The starting design was an antibody Fv that sat across the loops of a ubiquitin-like domain-containing protein from flowering plants (Mesangiospermae), making contact mainly through CDR-H3 and the light-chain CDRs. Every structure and change in binding described here was computed, not measured.

Target: MIEVVLNDRLGKKVRVKCNEDDTIGDLKKLVAAQTGTRADKIRIQKWYTIYKDHITLKDYEIHDGMGLELYYN

Starting design: VH: QVQLVQSGAEVKKPGASVKVSCKAFGYTFTKSPIHWVRQAPGQGLEWVGWILTENGKTNYAQKFQGRVTMTRDTSISTAYMELSRLRSDDTAVYYCARHRNVNYRLDIWGQGTMVTVSS VL: DIQMTQSPSSVSASVGDRVTIACRASESVGADLNWYQQRPGKAPQLLIYAARTLQSGVPSRFSGSGSGTDFTLTINSLQPEDFATYYCQQTLSQSLTFGGGTKLEIK

Predicted structure:
């Protein structure tokens, strides 16, 4: 169980508790539930890396307390 | 073994340019960005910028915009940093360092290149 | 840019002591914080990433703690080889910034 912090363009922070074995797609569903948005409209990235839906948080080595960038398509 | 090997020390006059090289060994060069970090004598670490080795995209610290150019040659696994219009306060050791993509850590550093700028 | 402030700027301690070094960010960086050790005349070496995770090969006497804006590096049972300067670095922003460093002197 880890927590990630997603920062949107407006500076709003969304804190999401998730499992390392979750995929990025699973994380998008958790974010969508918390924000009242659609998972298929969410892009998650950090710096120059756009995270792909089918890869796990563990495989990306996303750590507890990691700040991620949240965009809506 | 993973390592970064930098070019040798340089002595330059004010107004000149310097180009430092950083050759990568033991890993896939295009998979990890290269950062440049400098350290003036007796001072702390100062980030200069990074280059994405796969495509050549760069991000420079504001202080160096317009004076620094970072490039790479993927055929020889080598990154370059060129600093122009040198002045005495550019005297420093210049390090290259490998960026571990997922945790953004600088886990492998070159040995450093001393650049001395004096009249 | 996110400013990183380290304190103290230098510290003297004896072998066997427990030493703590502080790092403060000008805005929250979550756990996106690394620690580096630089021995005199050498390149920096990564000690800790993600605020608390030891890099492979780093002795367990080193530990990191903190989240948000306030972070500490702790050295338990200080050894002579720990004489060095220590730097924190935030990795939230692509415009990377280092703290000013803390010089550790062994008595």
């Amino acid at each position: 169980m880890i927590e990630v912090v997603l920062n949107d363009r407006l500076g709003k922070k969304v804190r999401v508790k998730c499992n390392e074995d979750d995929t990025i797609g699973d994380l998008k569903k958790l974010v969508a539930a918390q924000t009242g948005t659609r998972a298929d409209k969410i892009r998650i990235q950090k710096w120059y890396t756009i995270y792909k839906d089918h890869i796990t948080l563990k495989d990306y080595e996303i750590h507890d307390g990691m700040g991620l960038e949240l965009y809506y398509n | 073994q993973v390592q970064l090997v930098q070019s040798g020390a340089e002595v330059k006059k004010p107004g000149a340019s310097v180009k430092v090289s950083c050759k990568a060994f033991g890993y896939t060069f295009t998979k990890s960005p290269i950062h440049w970090v400098r350290q003036a004598p007796g001072q702390g670490l100062e980030w200069v910028g990074w280059i994405l080795t796969e495509n050549g995209k760069t991000n420079y610290a504001q202080k160096f915009q317009g004076r620094v150019t970072m490039t790479r040659d993927t055929s020889i696994s080598t990154a370059y940093m060129e600093l122009s219009r040198l002045r005495s306060d550019d005297t420093a050791v210049y390090y290259c360092a490998r960026h571990r993509n997922v945790n953004y850590r600088l886990d492998i550093w070159g040995q450093g290149t001393m650049v001395t700028v004096s009249s | 840019d996110i400013q990183m402030t380290q304190s103290p700027s230098s510290v003297s301690a004896s072998v066997g002591d427990r030493v703590t070094i502080a790092c403060r960010a000008s805005e929250s960086v979550g756990a996106d914080l690394n620690w580096y050790q630089q021995r005199p005349g050498k390149a920096p070496q990564l000690l800790i990433y993600a605020a608390r995770t030891l890099q492979s090969g780093v002795p367990s006497r080193f530990s990191g703690s903190g989240s948000g804006t306030d972070f500490t590096l702790t050295i338990n049972s200080l050894q002579p080889e720990d004489f060095a300067t220590y730097y924190c670095q935030q990795t939230l922003s692509q415009s990377l910034t280092f703290g000013g460093g803390t010089k550790l002197e062994i008595k």

Numbering is sequential along each chain; binder residues carry VH or VL, and unprefixed residues belong to the target. VH P33, L52, H99 and N101 gathered around Y48, while CDR-L3 lay against W47. VH Y104 reached among K46, W47 and M66, and VH V102 rested on Y60 and E61. Salt bridges joined VL D32 to K46 and VL R52 to D64. Each round mutated the running best, initially this design.

Round 1 combined VH N101→F and VH Y104→I. The asparagine had hydrogen-bonded to Y48, and the tyrosine to Y51 and the K46 backbone. The variant was predicted to bind far less tightly than the running best. It could not be placed reliably on the target, so the loss of those bonds and of the tyrosine ring was only a possible explanation.

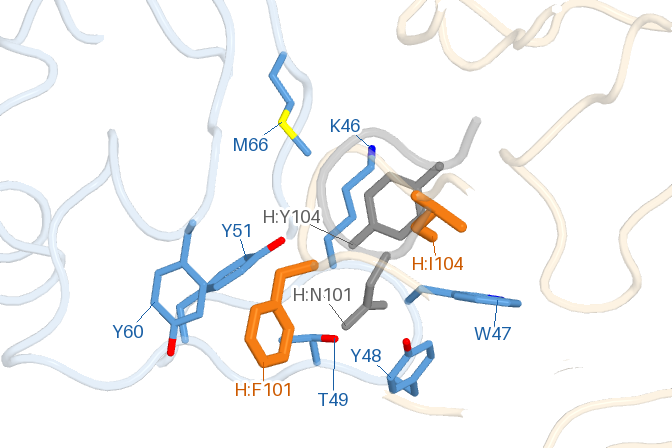
VH Y104→I and VH N101→F near K46, W47, Y48 and Y51, with old side chains gray, new ones orange and target residues blue. Only one of the repeated predictions is pictured each time, with dashes for its possible hydrogen bonds; the discussion ignores those that don't recur across predictions.

Round 2 tried VH N103→Y and VL T91→D. The asparagine had hydrogen-bonded to H63, and the threonine's backbone to K46. With both in place, the binder appeared in the prediction to fall far short of the running best. No dependable complex emerged; a crowded tyrosine or a partly buried carboxylate could each have been responsible.

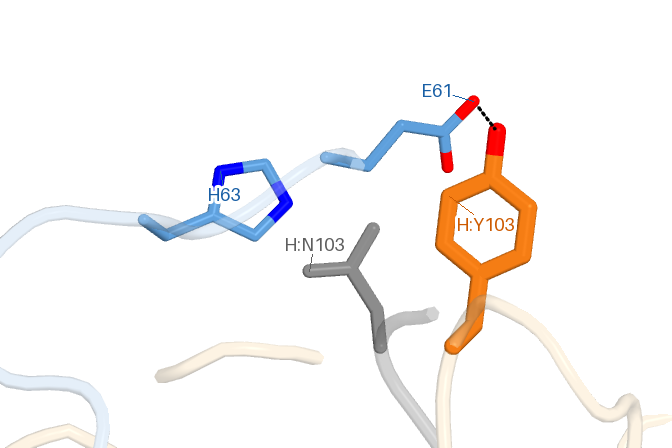
VH N103→Y beside target E61 and H63.

Round 3 paired VH Y104→F, removing the hydroxyl from the ring beside K46, with VL G30→Y, at a glycine that only grazed G65. The pair was computed to be favorable for binding and became the running best. The phenylalanine lost the hydrogen bonds but still packed against K46, W47 and M66. VL Y30 spread over the strand residues V5, N7, K13 and G67 and hydrogen-bonded to N7, while VH W50 met Y48. The added surface probably helped, although neither mutation was tested alone.

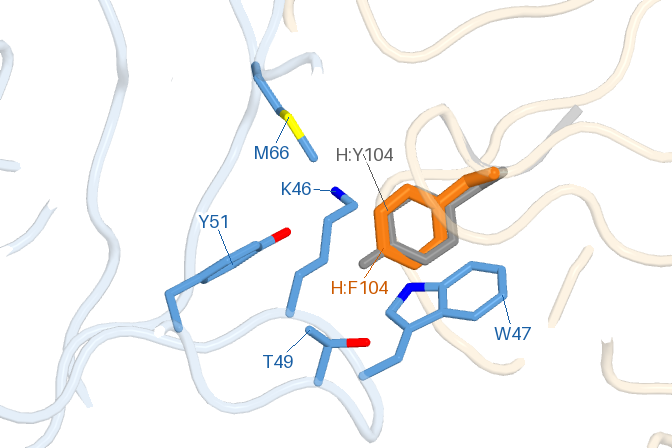
VH Y104→F among target K46, W47, Y51 and M66.

Round 4 introduced VH V102→L, where valine touched Y60 and E61, and VL L96→Y, where leucine touched W47. Together they made the modelled binder less sticky toward the target. VH L102 kept E61 but not Y60, and VL Y96 stayed on W47. Both side chains had grown without finding new partners, perhaps fitting less well.

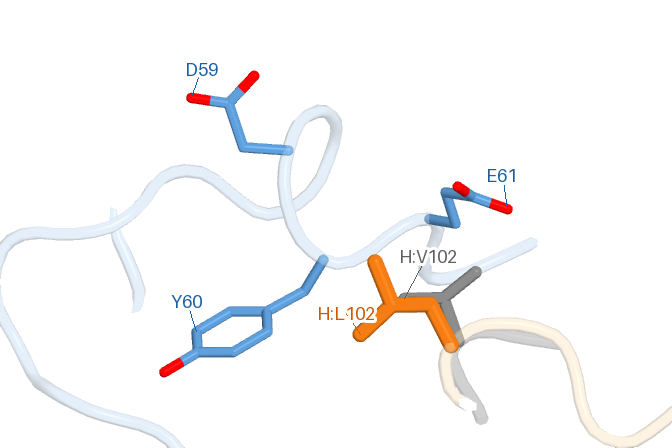
VH V102→L beside target D59, Y60 and E61.

Round 5 made VH F104→I, at the ring contacting K46, W47 and M66, and VL Q94→M, next to W47. Against the running best, this was predicted to be the weaker binder. Both new residues touched only W47, and VH W50 left Y48, although VH N103 picked up E61. A short, branched isoleucine probably could not span the space the ring had filled.

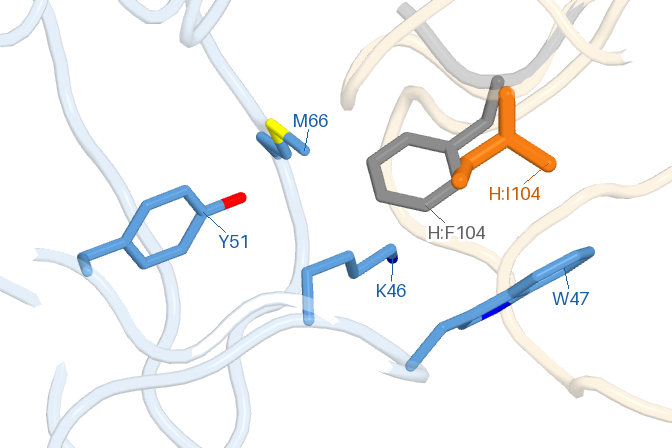
VH F104→I among target K46, W47, Y51 and M66.

Round 6 changed CDR-L1 with VL Y30→V and VL D32→R. The tyrosine had covered the strands, while the aspartate had paired with K46, touched M66 and hydrogen-bonded to H63 and the G67 backbone. The substitutions sharply reduced predicted affinity. The binding geometry was uncertain, but arginine would be expected to repel K46, and valine to cover less surface.

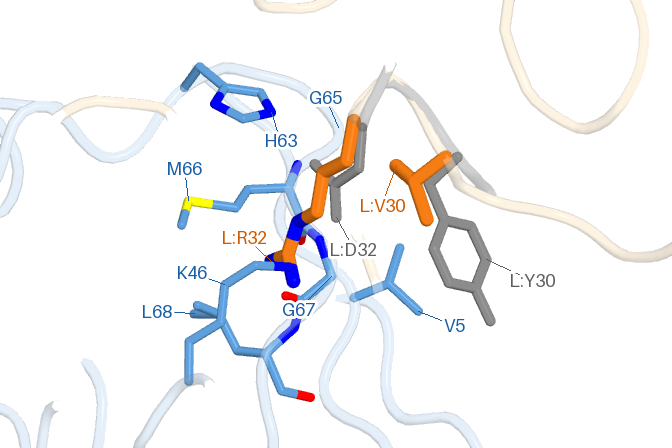
VL D32→R and VL Y30→V, laid onto the earlier design's pose, near target V5, K46, H63 and G67.

Round 7 tested VH V102→P, over Y60 and E61, with VL A50→L, where alanine met H63. This variant was computed to bind much less tightly. The proline added Y51 and the leucine added M66, but VL D32 lost its bond to H63, and VL Y30 and VL L92 both came off G67. The local gains may have come at the cost of the light chain's seating.

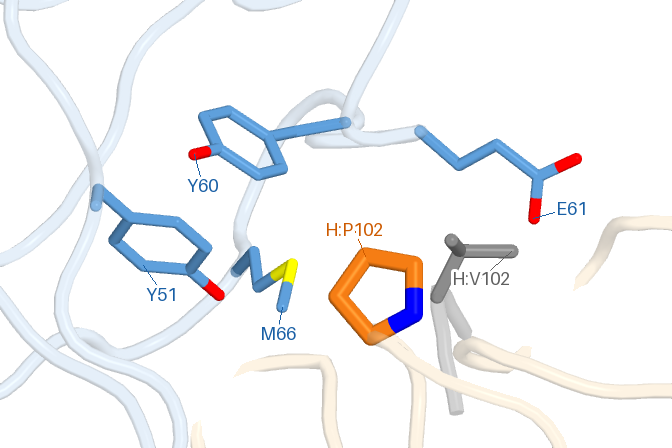
VH V102→P near target Y51, Y60, E61 and M66.

Round 8 brought VH F104→L, replacing the ring against K46, W47 and M66, and VL Q94→W, replacing the glutamine against W47. So mutated, the binder was predicted to underperform the running best by a wide margin. The leucine missed M66. The tryptophan reached both W47 and Y48, but VH W50 lost Y48 and VL L92 lost its backbone bond to W47, suggesting too little bulk at one site and too much at the other.

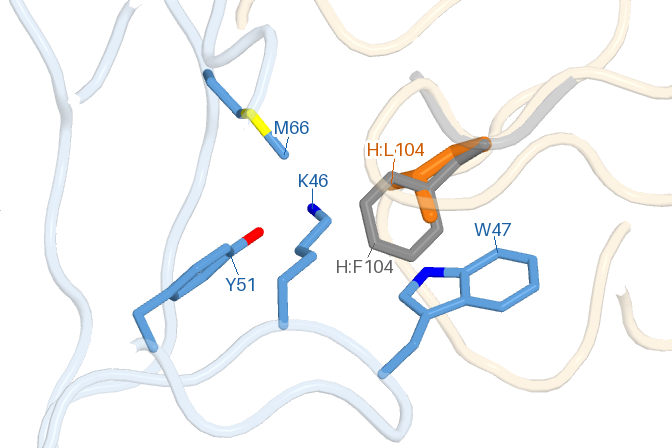
VH F104→L among target K46, W47, Y51 and M66.

Round 9 joined VH R105→K, at a residue that only brushed E61, to VL Y30→T, at the tyrosine covering V5, N7, K13 and G67. The combination was modelled as strongly unfavorable for binding, with no trustworthy arrangement on the target. Losing the tyrosine's broad face seemed the likelier cause, though the arginine might have supported CDR-H3.

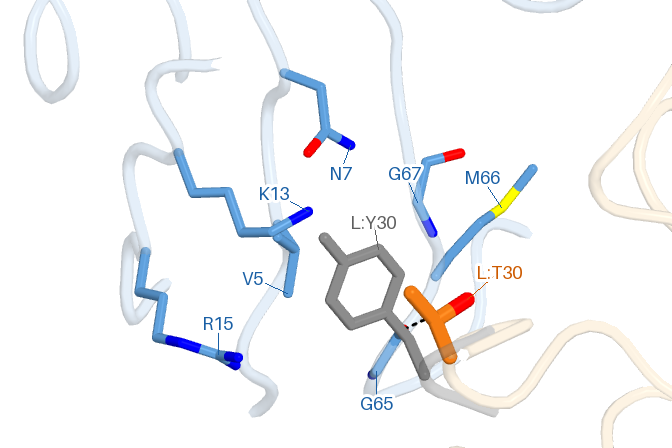
VL Y30→T near target V5, N7, K13 and G67.

Round 10 made a single mutation, VH L52→V, shortening a side chain that leaned on Y48. It left the binder about as sticky as before in the prediction, and was not carried forward. Valine still reached Y48, and the VL T91 backbone bond to K46, seen at the start, reappeared. Either aliphatic residue apparently sufficed.

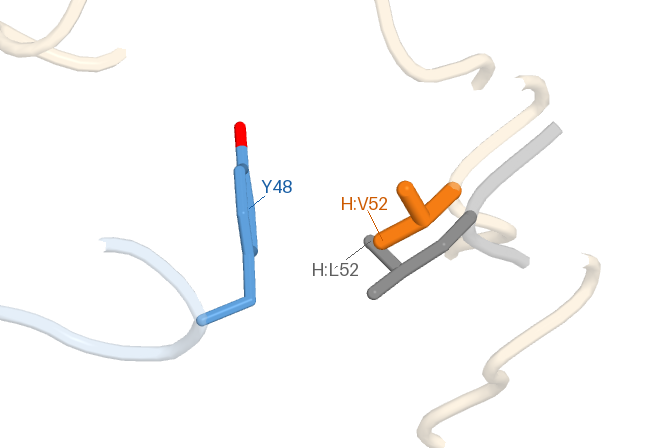
VH L52→V beside target Y48.

Round 11 put VH L52→W at that same Y48 contact and VL D32→H at the salt bridge with K46. Compared with the running best, the variant was expected to be much the weaker binder. Its contacts could not be assigned with confidence. A mostly neutral histidine would be a poor partner for lysine, and the tryptophan may also have crowded Y48.

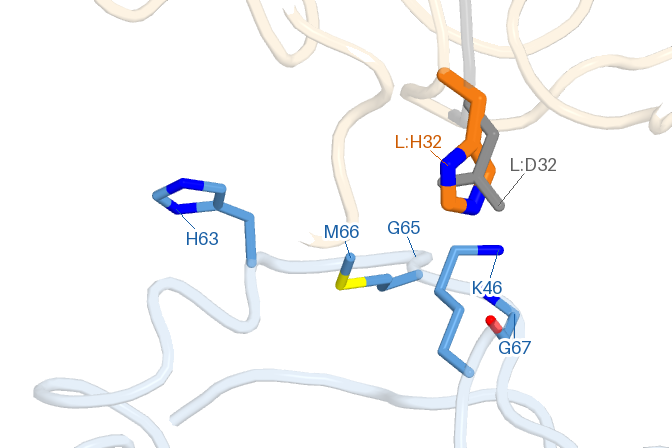
VL D32→H near target K46, H63, M66 and G67.

Round 12 coupled VL D32→H with VH F104→W, changing residues that both contacted K46 and M66. Computed affinity fell steeply, and again no clear binding mode emerged. The repeated loss of the aspartate cast suspicion on the missing charge, but the larger indole could also have been too big for its site.

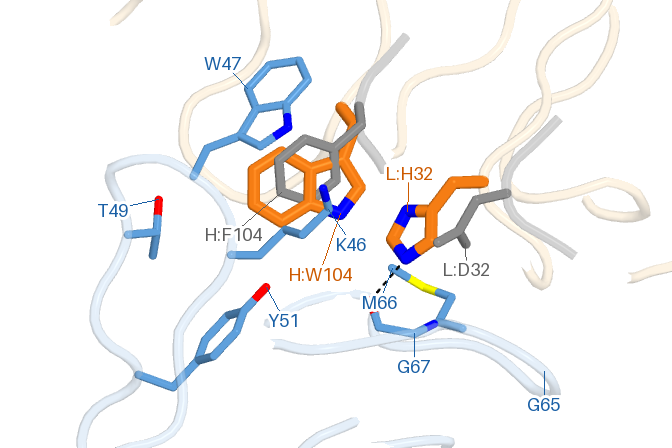
VL D32→H and VH F104→W around target K46, W47, Y51 and M66.

Round 13 combined VH R100→Y, at an arginine with no persistent target contact, and VH V102→L, at the valine on Y60 and E61. The variant was predicted to bind more tightly and became the running best. VH Y100 lay against E61 and hydrogen-bonded to it, and VH L102 touched E61 too. Since the same leucine had been part of the unsuccessful pair in round 4, the tyrosine was the likelier contributor, though it was never isolated.

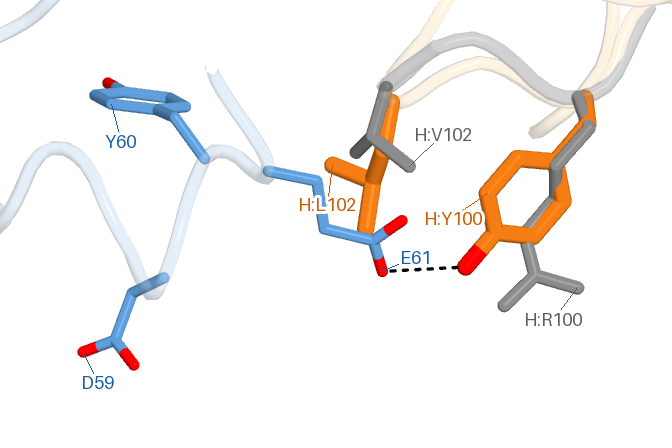
VH V102→L and VH R100→Y beside target D59, Y60 and E61.

Round 14 tried VH H99→L alone. The histidine had sat against W47 and Y48, hydrogen-bonding to the latter. With leucine there, the modelled binder far outbound the running best and took its place. Leucine kept both aromatic contacts without the hydrogen bond, and VL T91 now touched W47. This gain belonged to one mutation, probably because a nonpolar side chain suited those rings and cost less to strip of water.

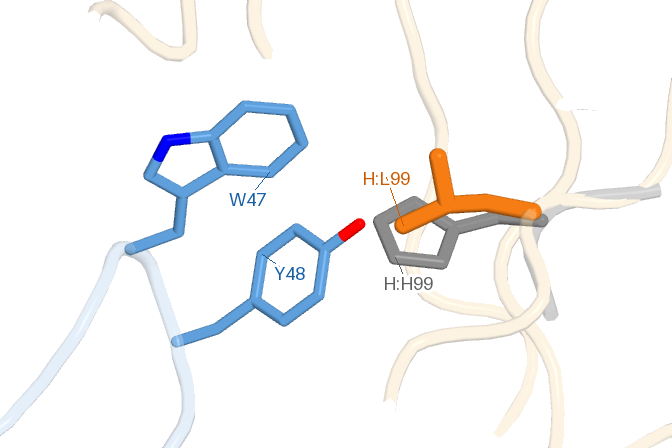
VH H99→L against target W47 and Y48.

Round 15 introduced VH N103→K and VL S93→M. The asparagine by now hydrogen-bonded to E61, while the serine only skimmed W47. The pair was predicted to be highly unfavorable for binding. The methionine remained marginal. VH K103 and VH R105 formed salt bridges with E61, and CDR-L3 gained backbone bonds, but VH Y100 and VH L102 both lost E61. The new ion pairs apparently did not repay the displaced packing.

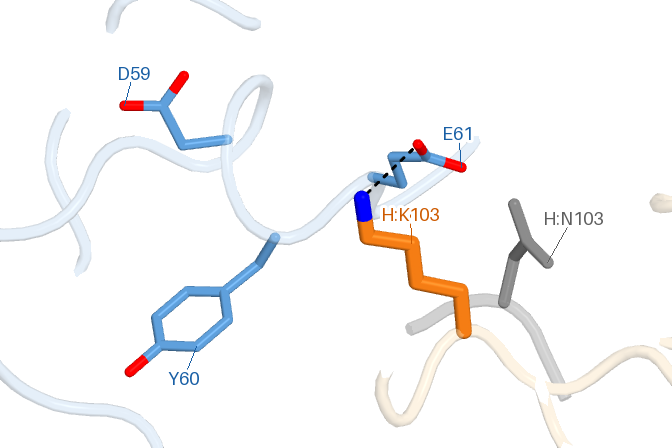
VH N103→K near target D59, Y60 and E61.

Round 16 tested VL A31→G, at an alanine nestled against G65, and VL D32→N, at the aspartate holding K46 and H63. Relative to the running best, this was computed to be the weaker binder. Glycine kept the backbone bond to G65 but lost the packing. Asparagine touched M66 and bonded to the G65 and G67 backbones, yet engaged neither K46 nor H63, and VL Y30 slipped off G67. This again suggested that the charge mattered, though the missing methyl may have contributed.

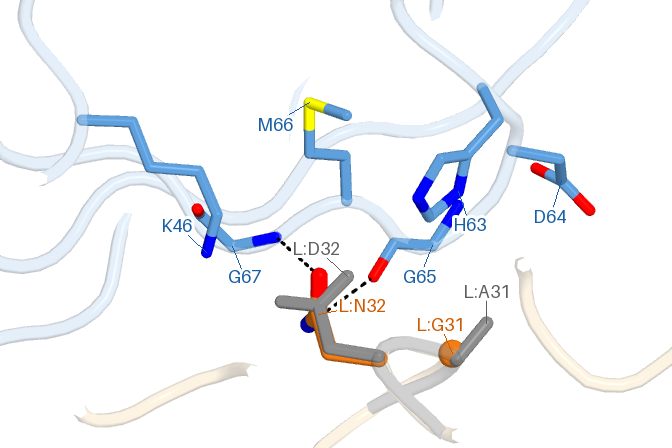
VL D32→N and VL A31→G near target K46, H63, G65 and G67.

Round 17 made VH N101→R, at a residue now only glancing off Y48 and T49, and VH N103→H, at the hydrogen bond to E61. The substitutions greatly reduced predicted affinity. Arginine found no lasting partner, while histidine bonded to E61 and pressed against it. VH L102 gained T49 and VL T91 a backbone bond to W47, but VH Y100 and VH L102 again lost E61. As in round 15, a larger residue at VH 103 may have displaced its neighbors.

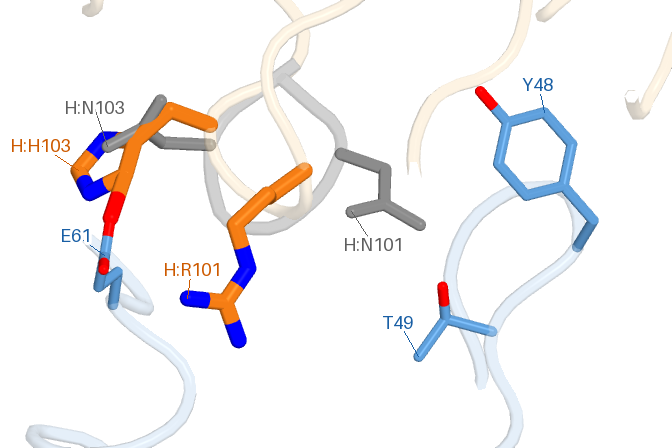
VH N103→H and VH N101→R near target Y48, T49 and E61.

The best design overall was the one from round 14, carrying VH H99→L, R100→Y, V102→L and Y104→F together with VL G30→Y. It was predicted to bind far better than the start, with a confidently modelled interface.

Final design: VH: QVQLVQSGAEVKKPGASVKVSCKAFGYTFTKSPIHWVRQAPGQGLEWVGWILTENGKTNYAQKFQGRVTMTRDTSISTAYMELSRLRSDDTAVYYCARLYNLNFRLDIWGQGTMVTVSS VL: DIQMTQSPSSVSASVGDRVTIACRASESVYADLNWYQQRPGKAPQLLIYAARTLQSGVPSRFSGSGSGTDFTLTINSLQPEDFATYYCQQTLSQSLTFGGGTKLEIK

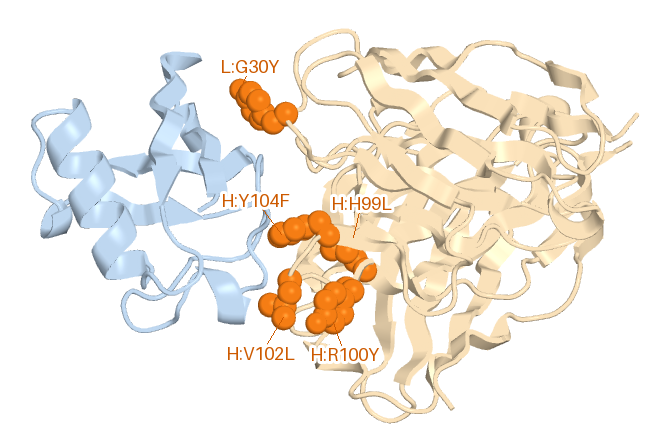
The whole final complex, with the target pale blue, the binder pale orange and side chains that differ from the start as orange spheres.

Taken together, the predictions favored largely nonpolar packing around W47 and Y48. The clearest case was leucine at VH 99, with VH P33, VH W50 and CDR-L3 completing the surround and either leucine or valine serving at VH 52. Around K46 and M66, they favored phenylalanine at VH 104 and a negatively charged aspartate at VL 32. Tyrosines extended the interface, at VL 30 onto the strands around N7 and at VH 100 onto E61, which VH L102 and a compact VH N103 also contacted.

The predictions went against variants that removed or reversed the charge at VL 32, shrank the tyrosine at VL 30, put an aliphatic residue or tryptophan at VH 104, or enlarged VH 103, VL 50, VL 94 or VL 96. All of those came from paired mutations, so blame at any one position remained an inference. Across the series, new contacts were generally not favored when they came at the expense of established packing.